# Redesigning a nanobody against an NTF2 family protein

The target is a nuclear transport factor 2 (NTF2) family protein from Arthrobacter.

Target sequence: MIALTEPAGCGNAPRQLVIRDLVLALAEVDGPRLRELLDEEVRWDLAGAGMIEGISQLTGRLSGQGDVAAIELASILTHGREGSADGVLAFRNGRRQAFCHVLRFASTVKTAKVTEMRSYLVDLPG

Starting nanobody, numbered sequentially along the chain: QVQLVESGGGLVQAGGSLRLSCAASGSTLSDHVPGWYRQAPGKQRELVAAISSGGDTNYADSVKGRFTLSRDNAKNTVYLQMNSLKPEDTAVYYCNVLTPLDYWGQGTQVTVSS

The predicted pose of the binder on its target:
């Protein structure tokens, strides 16, 4: 079970809860949950590594990252069809990674899936 | 400035217990995900245990059932209760908070003799 801390007030905004759930599903590599949150043909721009298209390729890439044990979510922001989350992941092997995800939803409807995700991942030297 | 101070390490025989403390200043631990890491000589550091603001915990499989992570928010301190210690638990134990600013304590040595 991942130990997760979310920013204050996150539960008051439905889209922010979706983004929190997405961060958790990415860390767990939870395929079923990712299919509920991401468009099947989602475009994932991983800064410095290239474009990854579709949930199958996205989960394949995530499966190689290692076991996430803890997440600190520093902020979650939303505006229109866009959103973002930033924070730090702690891995079982002691590695830690700062992240920022910028997201675009298919529409402003609460149930809309994410169609684009741009990610900045920074390994912390610790 | 954030400071973390670990204490409670020492020499103990296998099967024994120790309690580690991590006291913080300059930051409120209950707003973060503090965790304990350990590093044995010649090995890579590993995450031993972490606790969220909501009290959810994550433990390494090798310590589950033997180690308990808790906190005292009034003292701004997290504790690692280590029971049924094994020689394999011998390491320097470090406290860390999970923020982009990389805050570590100095570490405390735990040595478990057989």
């Amino acid at each position: 079970m991942i130990a997760l801390t979310e920013p204050a007030g996150c539960g008051n905004a439905p889209r922010q809860l979706v983004i929190r759930d997405l961060v958790l599903a990415l860390a767990e590599v939870d395929g079923p949950r990712l299919r509920e949150l991401l468009d099947e043909e989602v475009r994932w721009d991983l800064a410095g590594a290239g474009m990854i298209e579709g949930i199958s390729q996205l989960t394949g890439r995530l499966s190689g990252q290692g076991d996430v044990a803890a997440i600190e979510l520093a902020s979650i922001l939303t505006h229109g069809r866009e959103g973002s989350a930033d924070g730090v992941l702690a891995f079982r092997n002691g590695r830690r990674q700062a992240f920022c995800h910028v997201l675009r939803f298919a529409s402003t409807v609460k149930t809309a899936k994410v169609t684009e995700m741009r990610s900045y991942l920074v390994d912390l030297p610790g | 400035q954030v400071q973390l101070v670990e204490s409670g390490g020492g020499l103990v025989q296998a099967g024994g217990s120790l309690r580690l403390s991590c006291a913080a200043s300059g930051s409120t631990l209950s707003d973060h995900v503090p965790g304990w890491y350990r590093q044995a000589p010649g090995k890579q550091r590993e995450l031993v245990a972490a606790i969220s603001s909501g009290g959810d915990t994550n433990y390494a499989d090798s310590v589950k059932g033997r180690f308990t992570l808790s906190r005292d928010n009034a003292k701004n301190t997290v504790y690692l209760q280590m029971n049924s210690l094994k020689p394999e638990d011998t390491a320097v134990y470090y406290c860390n908070v999970l923020t982009p600013l990389d805050y570590w304590g100095q570490g405390t040595q735990v040595t478990v003799s057989s």

Every structure and binding outcome here is a computational prediction, and none comes from an experiment.

## 1. I51F+T57P

What happens when I51F+T57P brings an aromatic ring and a proline into the binder's CDR2?

The variant scores far below the starting design, which is retained. I51 and T57 only graze target A3 and M1, yet without them the model cannot place the binder reliably. Extra bulk or a constrained backbone may distort CDR2.

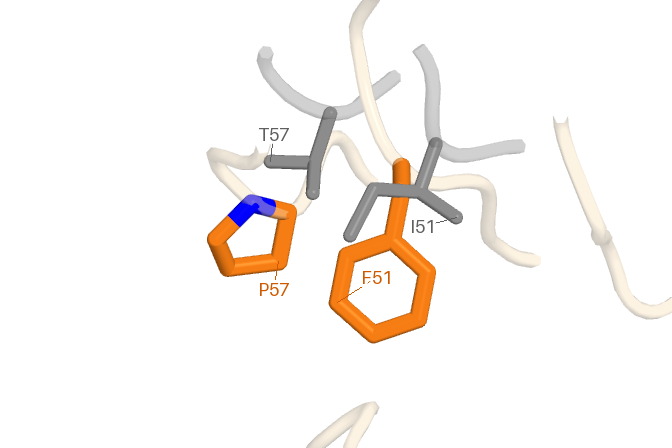
I51F+T57P, with old side chains gray and new ones orange; target residues, blue in close-ups, are too distant to appear. The close-ups each come from a single predicted structure, whose polar contacts are dashed; some don't hold up in repeat predictions, and the text doesn't count them.

## 2. D31N

Does removing a negative charge from CDR1 with D31N matter?

The substitution is predicted to be tolerated, but brings no gain and is not kept. D31 lightly brushes target T5 and E72, and N31 brushes only T5, so this peripheral charge seems to count for little.

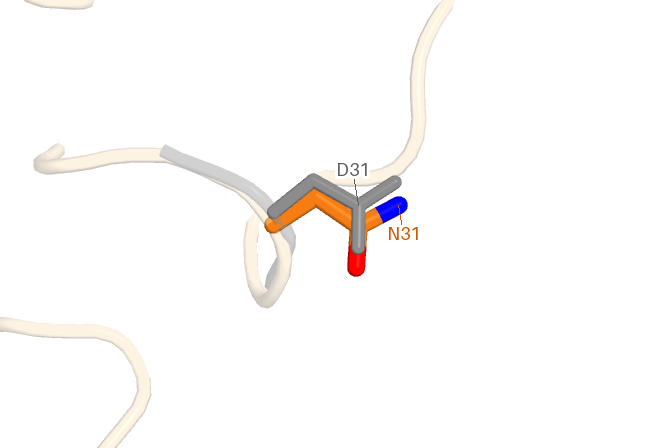
D31N, with no target residue near enough to draw.

## 3. L101Y

How does L101Y, a larger side chain in CDR3, fare?

It scores about level with the starting design, which stays. Neither residue makes lasting contact with the target. Elsewhere, the backbones of binder V97 and L98 gain hydrogen bonds to target R96 and E72, while binder P100 loses its packing against target V88.

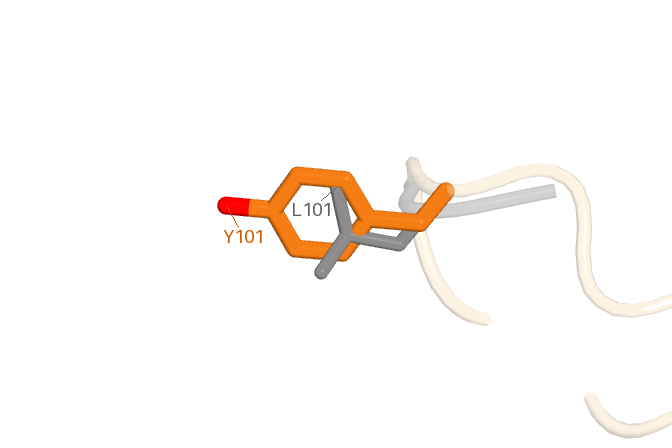
L101Y, with no target residue within drawing range.

## 4. D102T

What follows when D102T replaces an acidic CDR3 residue with a neutral one?

The predicted effect is positive, making this the best design so far. D102 forms a salt bridge with target R96, whereas T102 hydrogen-bonds to that arginine and rests against it. Binder R45 no longer sits near the like charge of R96, and the binder's L98 backbone gains a hydrogen bond to target E72. Closer packing and less repulsion may outweigh the lost charge pair.

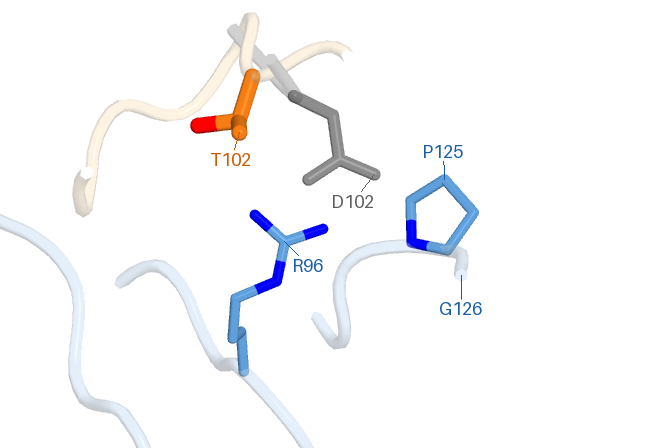
D102T beside target R96, P125 and G126.

## 5. I51L+L98Y

How does the calculation treat I51L+L98Y, in CDR2 and CDR3?

It strongly disfavors the pair. I51 is marginal to the interface, but L98 nestles among target A70, I71, E72, V88, A90 and R96, and the variant has no dependable binding pose. Tyrosine may be too large or polar for this largely hydrophobic patch of strands, though I51L could share the blame.

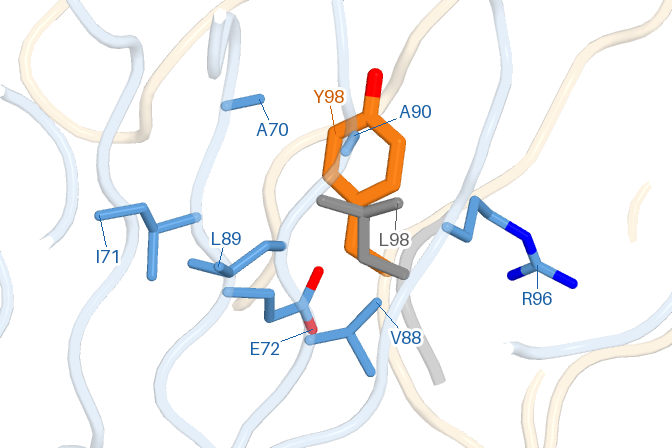
L98Y among target A70, I71, E72, V88, L89, A90 and R96.

## 6. H32N+D56N

What if H32N+D56N places an asparagine in both CDR1 and CDR2?

This is predicted to be severely damaging. H32 lies against target E72 and hydrogen-bonds to it, while D56 leans on target M1. After the change, the binder's placement is uncertain. Asparagine may fail to reproduce the histidine ring's fit, but the two substitutions cannot be separated here.

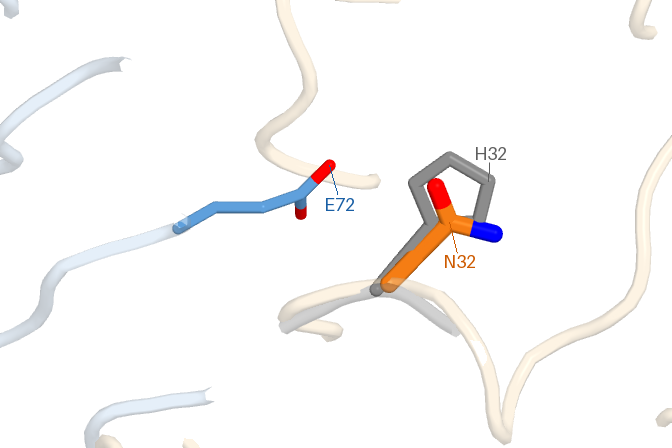
H32N near target E72, with the variant superimposed on the earlier design's pose.

## 7. L101Y

Does L101Y behave differently now that the binder carries T102?

The predicted effect is again neutral, and the substitution is left out. Neither leucine nor tyrosine engages the target consistently, which probably explains the freedom at this position.

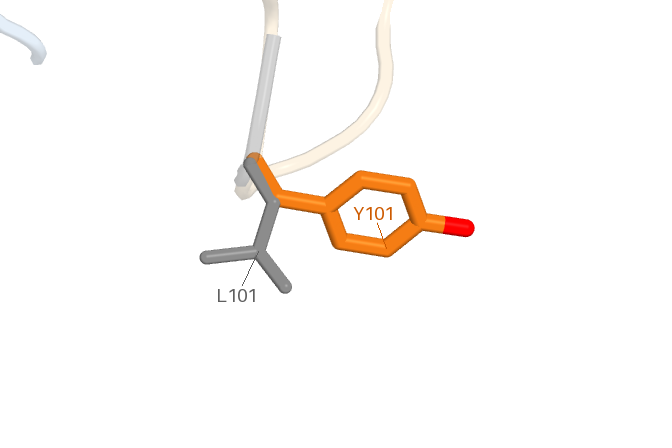
L101Y, again with no target residue close enough to show.

## 8. S52F+D56N

What does S52F+D56N do by adding bulk and removing charge in CDR2?

The variant scores far below the best design so far. The small S52 fits against target A3 and L4, and D56 against target M1, but no trustworthy complex emerges for their replacements. Phenylalanine may crowd the target strand. However, D56N also appears in variant 6 and could contribute to both losses.

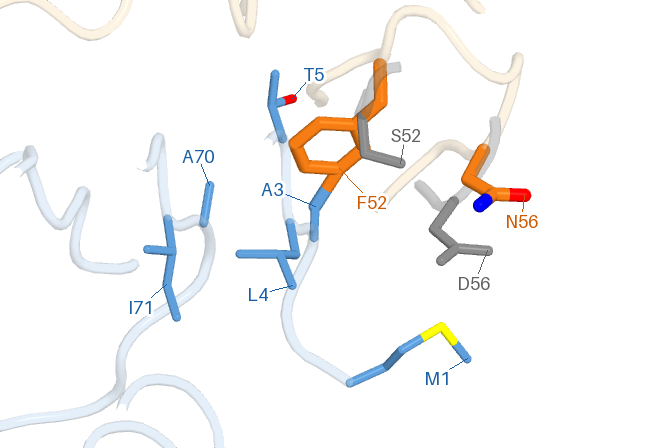
S52F+D56N with target M1, A3, L4, T5, A70 and I71.

## 9. T99S

How much does T99S change by removing one methyl group from CDR3?

The predicted effect is strongly negative. T99 only skims target E72, V88, R96 and L124. S99 makes a backbone hydrogen bond to R96, but its binder neighbor L98 loses the one to E72. Threonine's branched side chain may help hold the loop in shape.

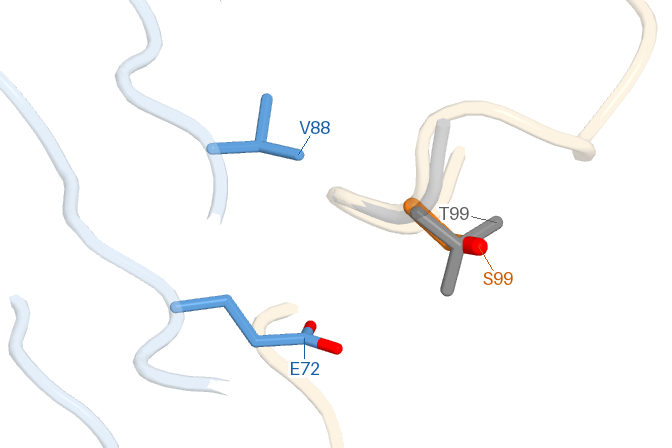
T99S near target E72 and V88.

## 10. H32Y

What comes of exchanging one ring for another in CDR1 with H32Y?

The calculation heavily disfavors it. H32 bonds to target T5 through its backbone and also holds target E72, whereas the tyrosine variant cannot be docked with confidence. This lone substitution suggests that histidine's compact, hydrogen-bonding ring suits the glutamate, in keeping with variant 6.

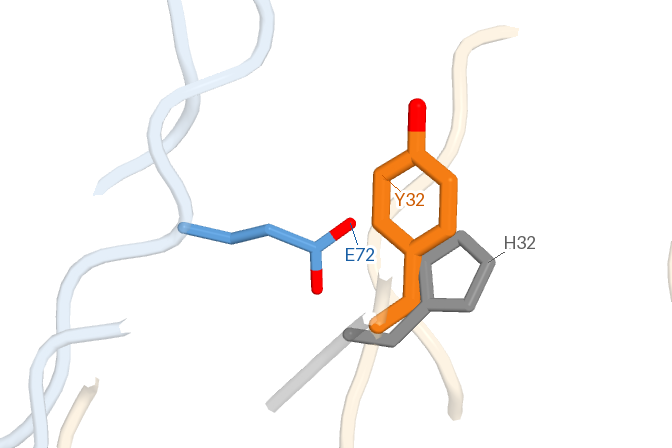
H32Y near target E72, with the variant overlaid on the earlier design's pose.

## 11. Y59R+T102R

How does the design respond to Y59R+T102R, which adds arginines to CDR2 and CDR3?

The pair is predicted to be highly damaging. Binder position 59 stays at the fringe of target R92. R102 gives up threonine's hydrogen bond and packing with target R96, and binder R45 loses its bond to the target G126 backbone. Repulsion between R102 and R96 is plausible, although Y59R may contribute.

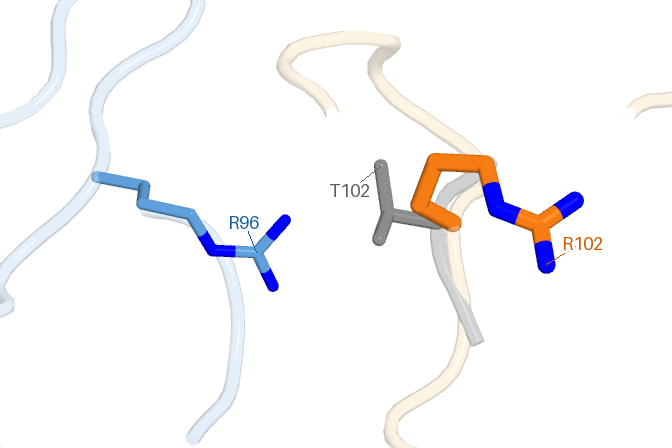
T102R beside target R96.

## 12. S53R+L101Y

What about an arginine elsewhere in CDR2, combined with the CDR3 tyrosine as S53R+L101Y?

The variant scores above the best design so far, and both substitutions are carried forward. R53 loses one of serine's hydrogen bonds to target T5, but keeps the backbone bond and packing there and adds a bond to the target E6 backbone. Y101 still has no stable contact and is neutral alone, so arginine's longer reach probably supplies the gain.

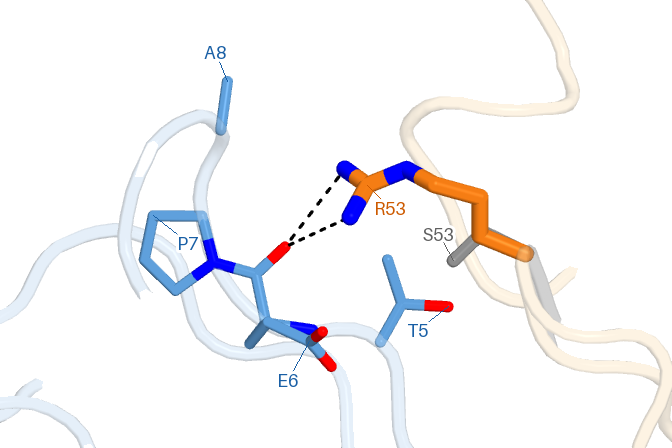
S53R alongside target T5, E6, P7 and A8.

## 13. T99S+T102D

Where does T99S+T102D, which restores the original CDR3 aspartate, leave the design?

It scores below the best design so far. The salt bridge to target R96 returns, but so does the closeness of binder R45 to that positive charge. S99 merely grazes target V88, and binder L98 and L47 lose backbone bonds to target E72 and R92. Variants 4 and 9 suggest that either substitution could be costly.

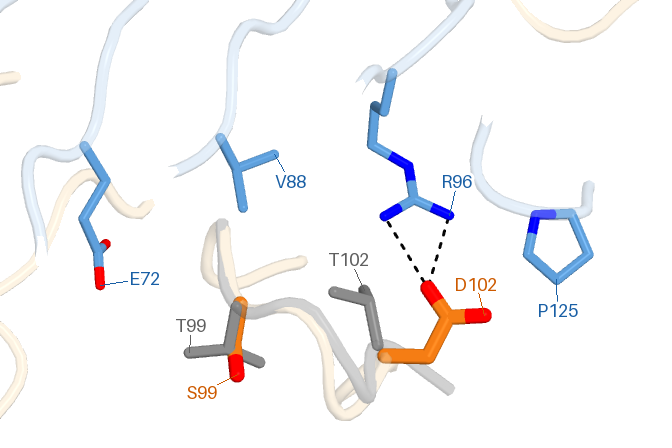
T99S+T102D with target E72, V88, R96 and P125.

## 14. S30P+D56W

What results from S30P+D56W, a proline in CDR1 and a tryptophan in CDR2?

The predicted effect is large and negative. Before and after, binder position 30 brushes target T5 and position 56 rests on target M1, so the contacts do not explain the drop.

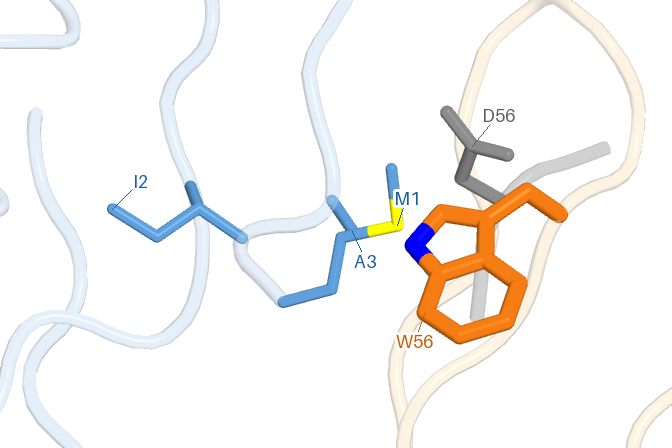
D56W beside target M1, I2 and A3.

## 15. T28S+P100N

And if T28S+P100N trims a CDR1 side chain and replaces the CDR3 proline?

The pair is predicted to be advantageous and joins the best design so far. Binder position 28 has no regular target partner either way. P100 sits against target V88, while N100 only lightly meets V88, A98 and L124. These contacts offer no clear reason, though a more flexible CDR3 is one possibility.

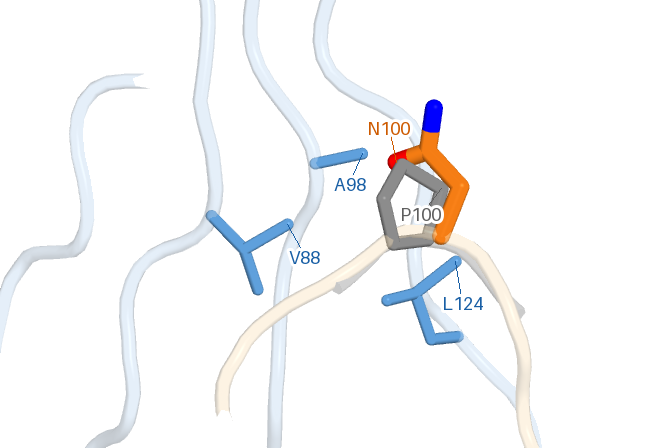
P100N near target V88, A98 and L124.

## 16. R53S+L98F

How does R53S+L98F fare, restoring the CDR2 serine and enlarging a hydrophobic CDR3 residue?

It is sharply disfavored by the calculation. R53 by now also forms a salt bridge with target E72's fellow acidic residue E6, and L98 occupies the patch around target I71 and V88. Without them, no reliable pose is found. Losing the arginine probably hurts, and the result also fits variant 5 in suggesting little room for a ring at binder position 98.

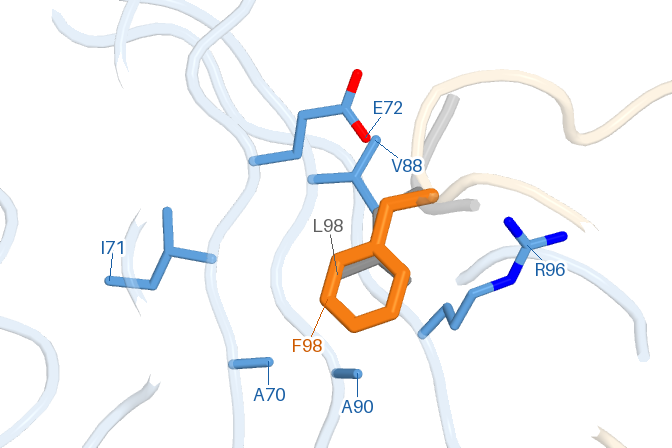
L98F among target A70, I71, E72, V88, A90 and R96.

## 17. R53W+N58F

What happens when R53W+N58F makes two polar CDR2 positions aromatic?

The predicted effect is negative. W53 keeps its hold on target T5 but loses E6. F58 lies against target A69 and R92, without asparagine's hydrogen bonds to R92 and the M1 backbone. Binder W104 also parts from target R96. A new salt bridge from binder D61 to R92 apparently cannot compensate.

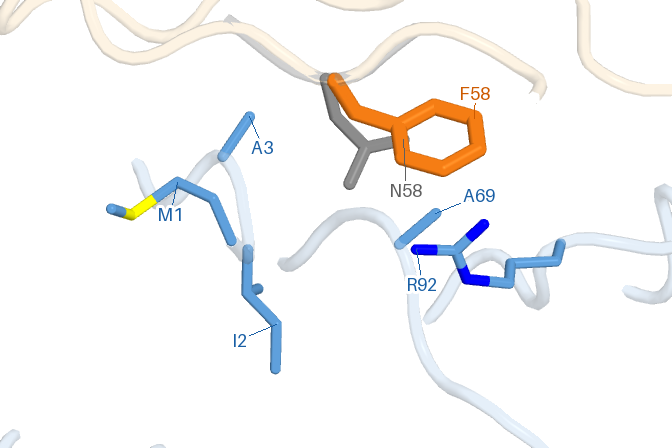
N58F with target M1, I2, A3, A69 and R92.

## What the predictions favor

The best design overall is variant 15, which carries T28S+S53R+P100N+L101Y+D102T. It scores far above the start and has a confidently modelled interface.

Final sequence: QVQLVESGGGLVQAGGSLRLSCAASGSSLSDHVPGWYRQAPGKQRELVAAISRGGDTNYADSVKGRFTLSRDNAKNTVYLQMNSLKPEDTAVYYCNVLTNYTYWGQGTQVTVSS

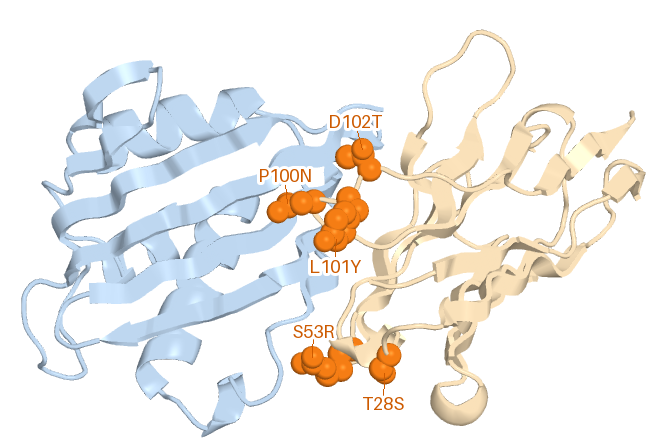
The final complex, with the target pale blue, the binder pale orange and side chains that differ from the start as orange spheres.

The predictions favor a binder centered on L98, an aliphatic side chain seated among target A70, I71, V88 and A90. Binder H32 and V33 engage target T5 and E72, with histidine preferred at 32. In CDR2, the favored arrangement is a small S52 against target A3 and L4, a long, positive R53 reaching target E6, D56 against target M1, and a hydrogen-bonding N58 beside target R92.

In CDR3, the calculation prefers threonine at 99 and a small, neutral T102, which finally rests against target L124 and P125, while framework W104 covers target R96. Binder positions 31 and 101 accept the substitutions tried, and S28 with N100 is favored as a pair.

The clearest substitutions to avoid are H32Y and T99S, each predicted to be damaging alone. Charge at 102 also looks unfavorable. Aromatic residues at 52, 53, 58 or 98, prolines at 30 or 57, and replacements at 51 or 56 are suspect too, although they appear only in disfavored pairs.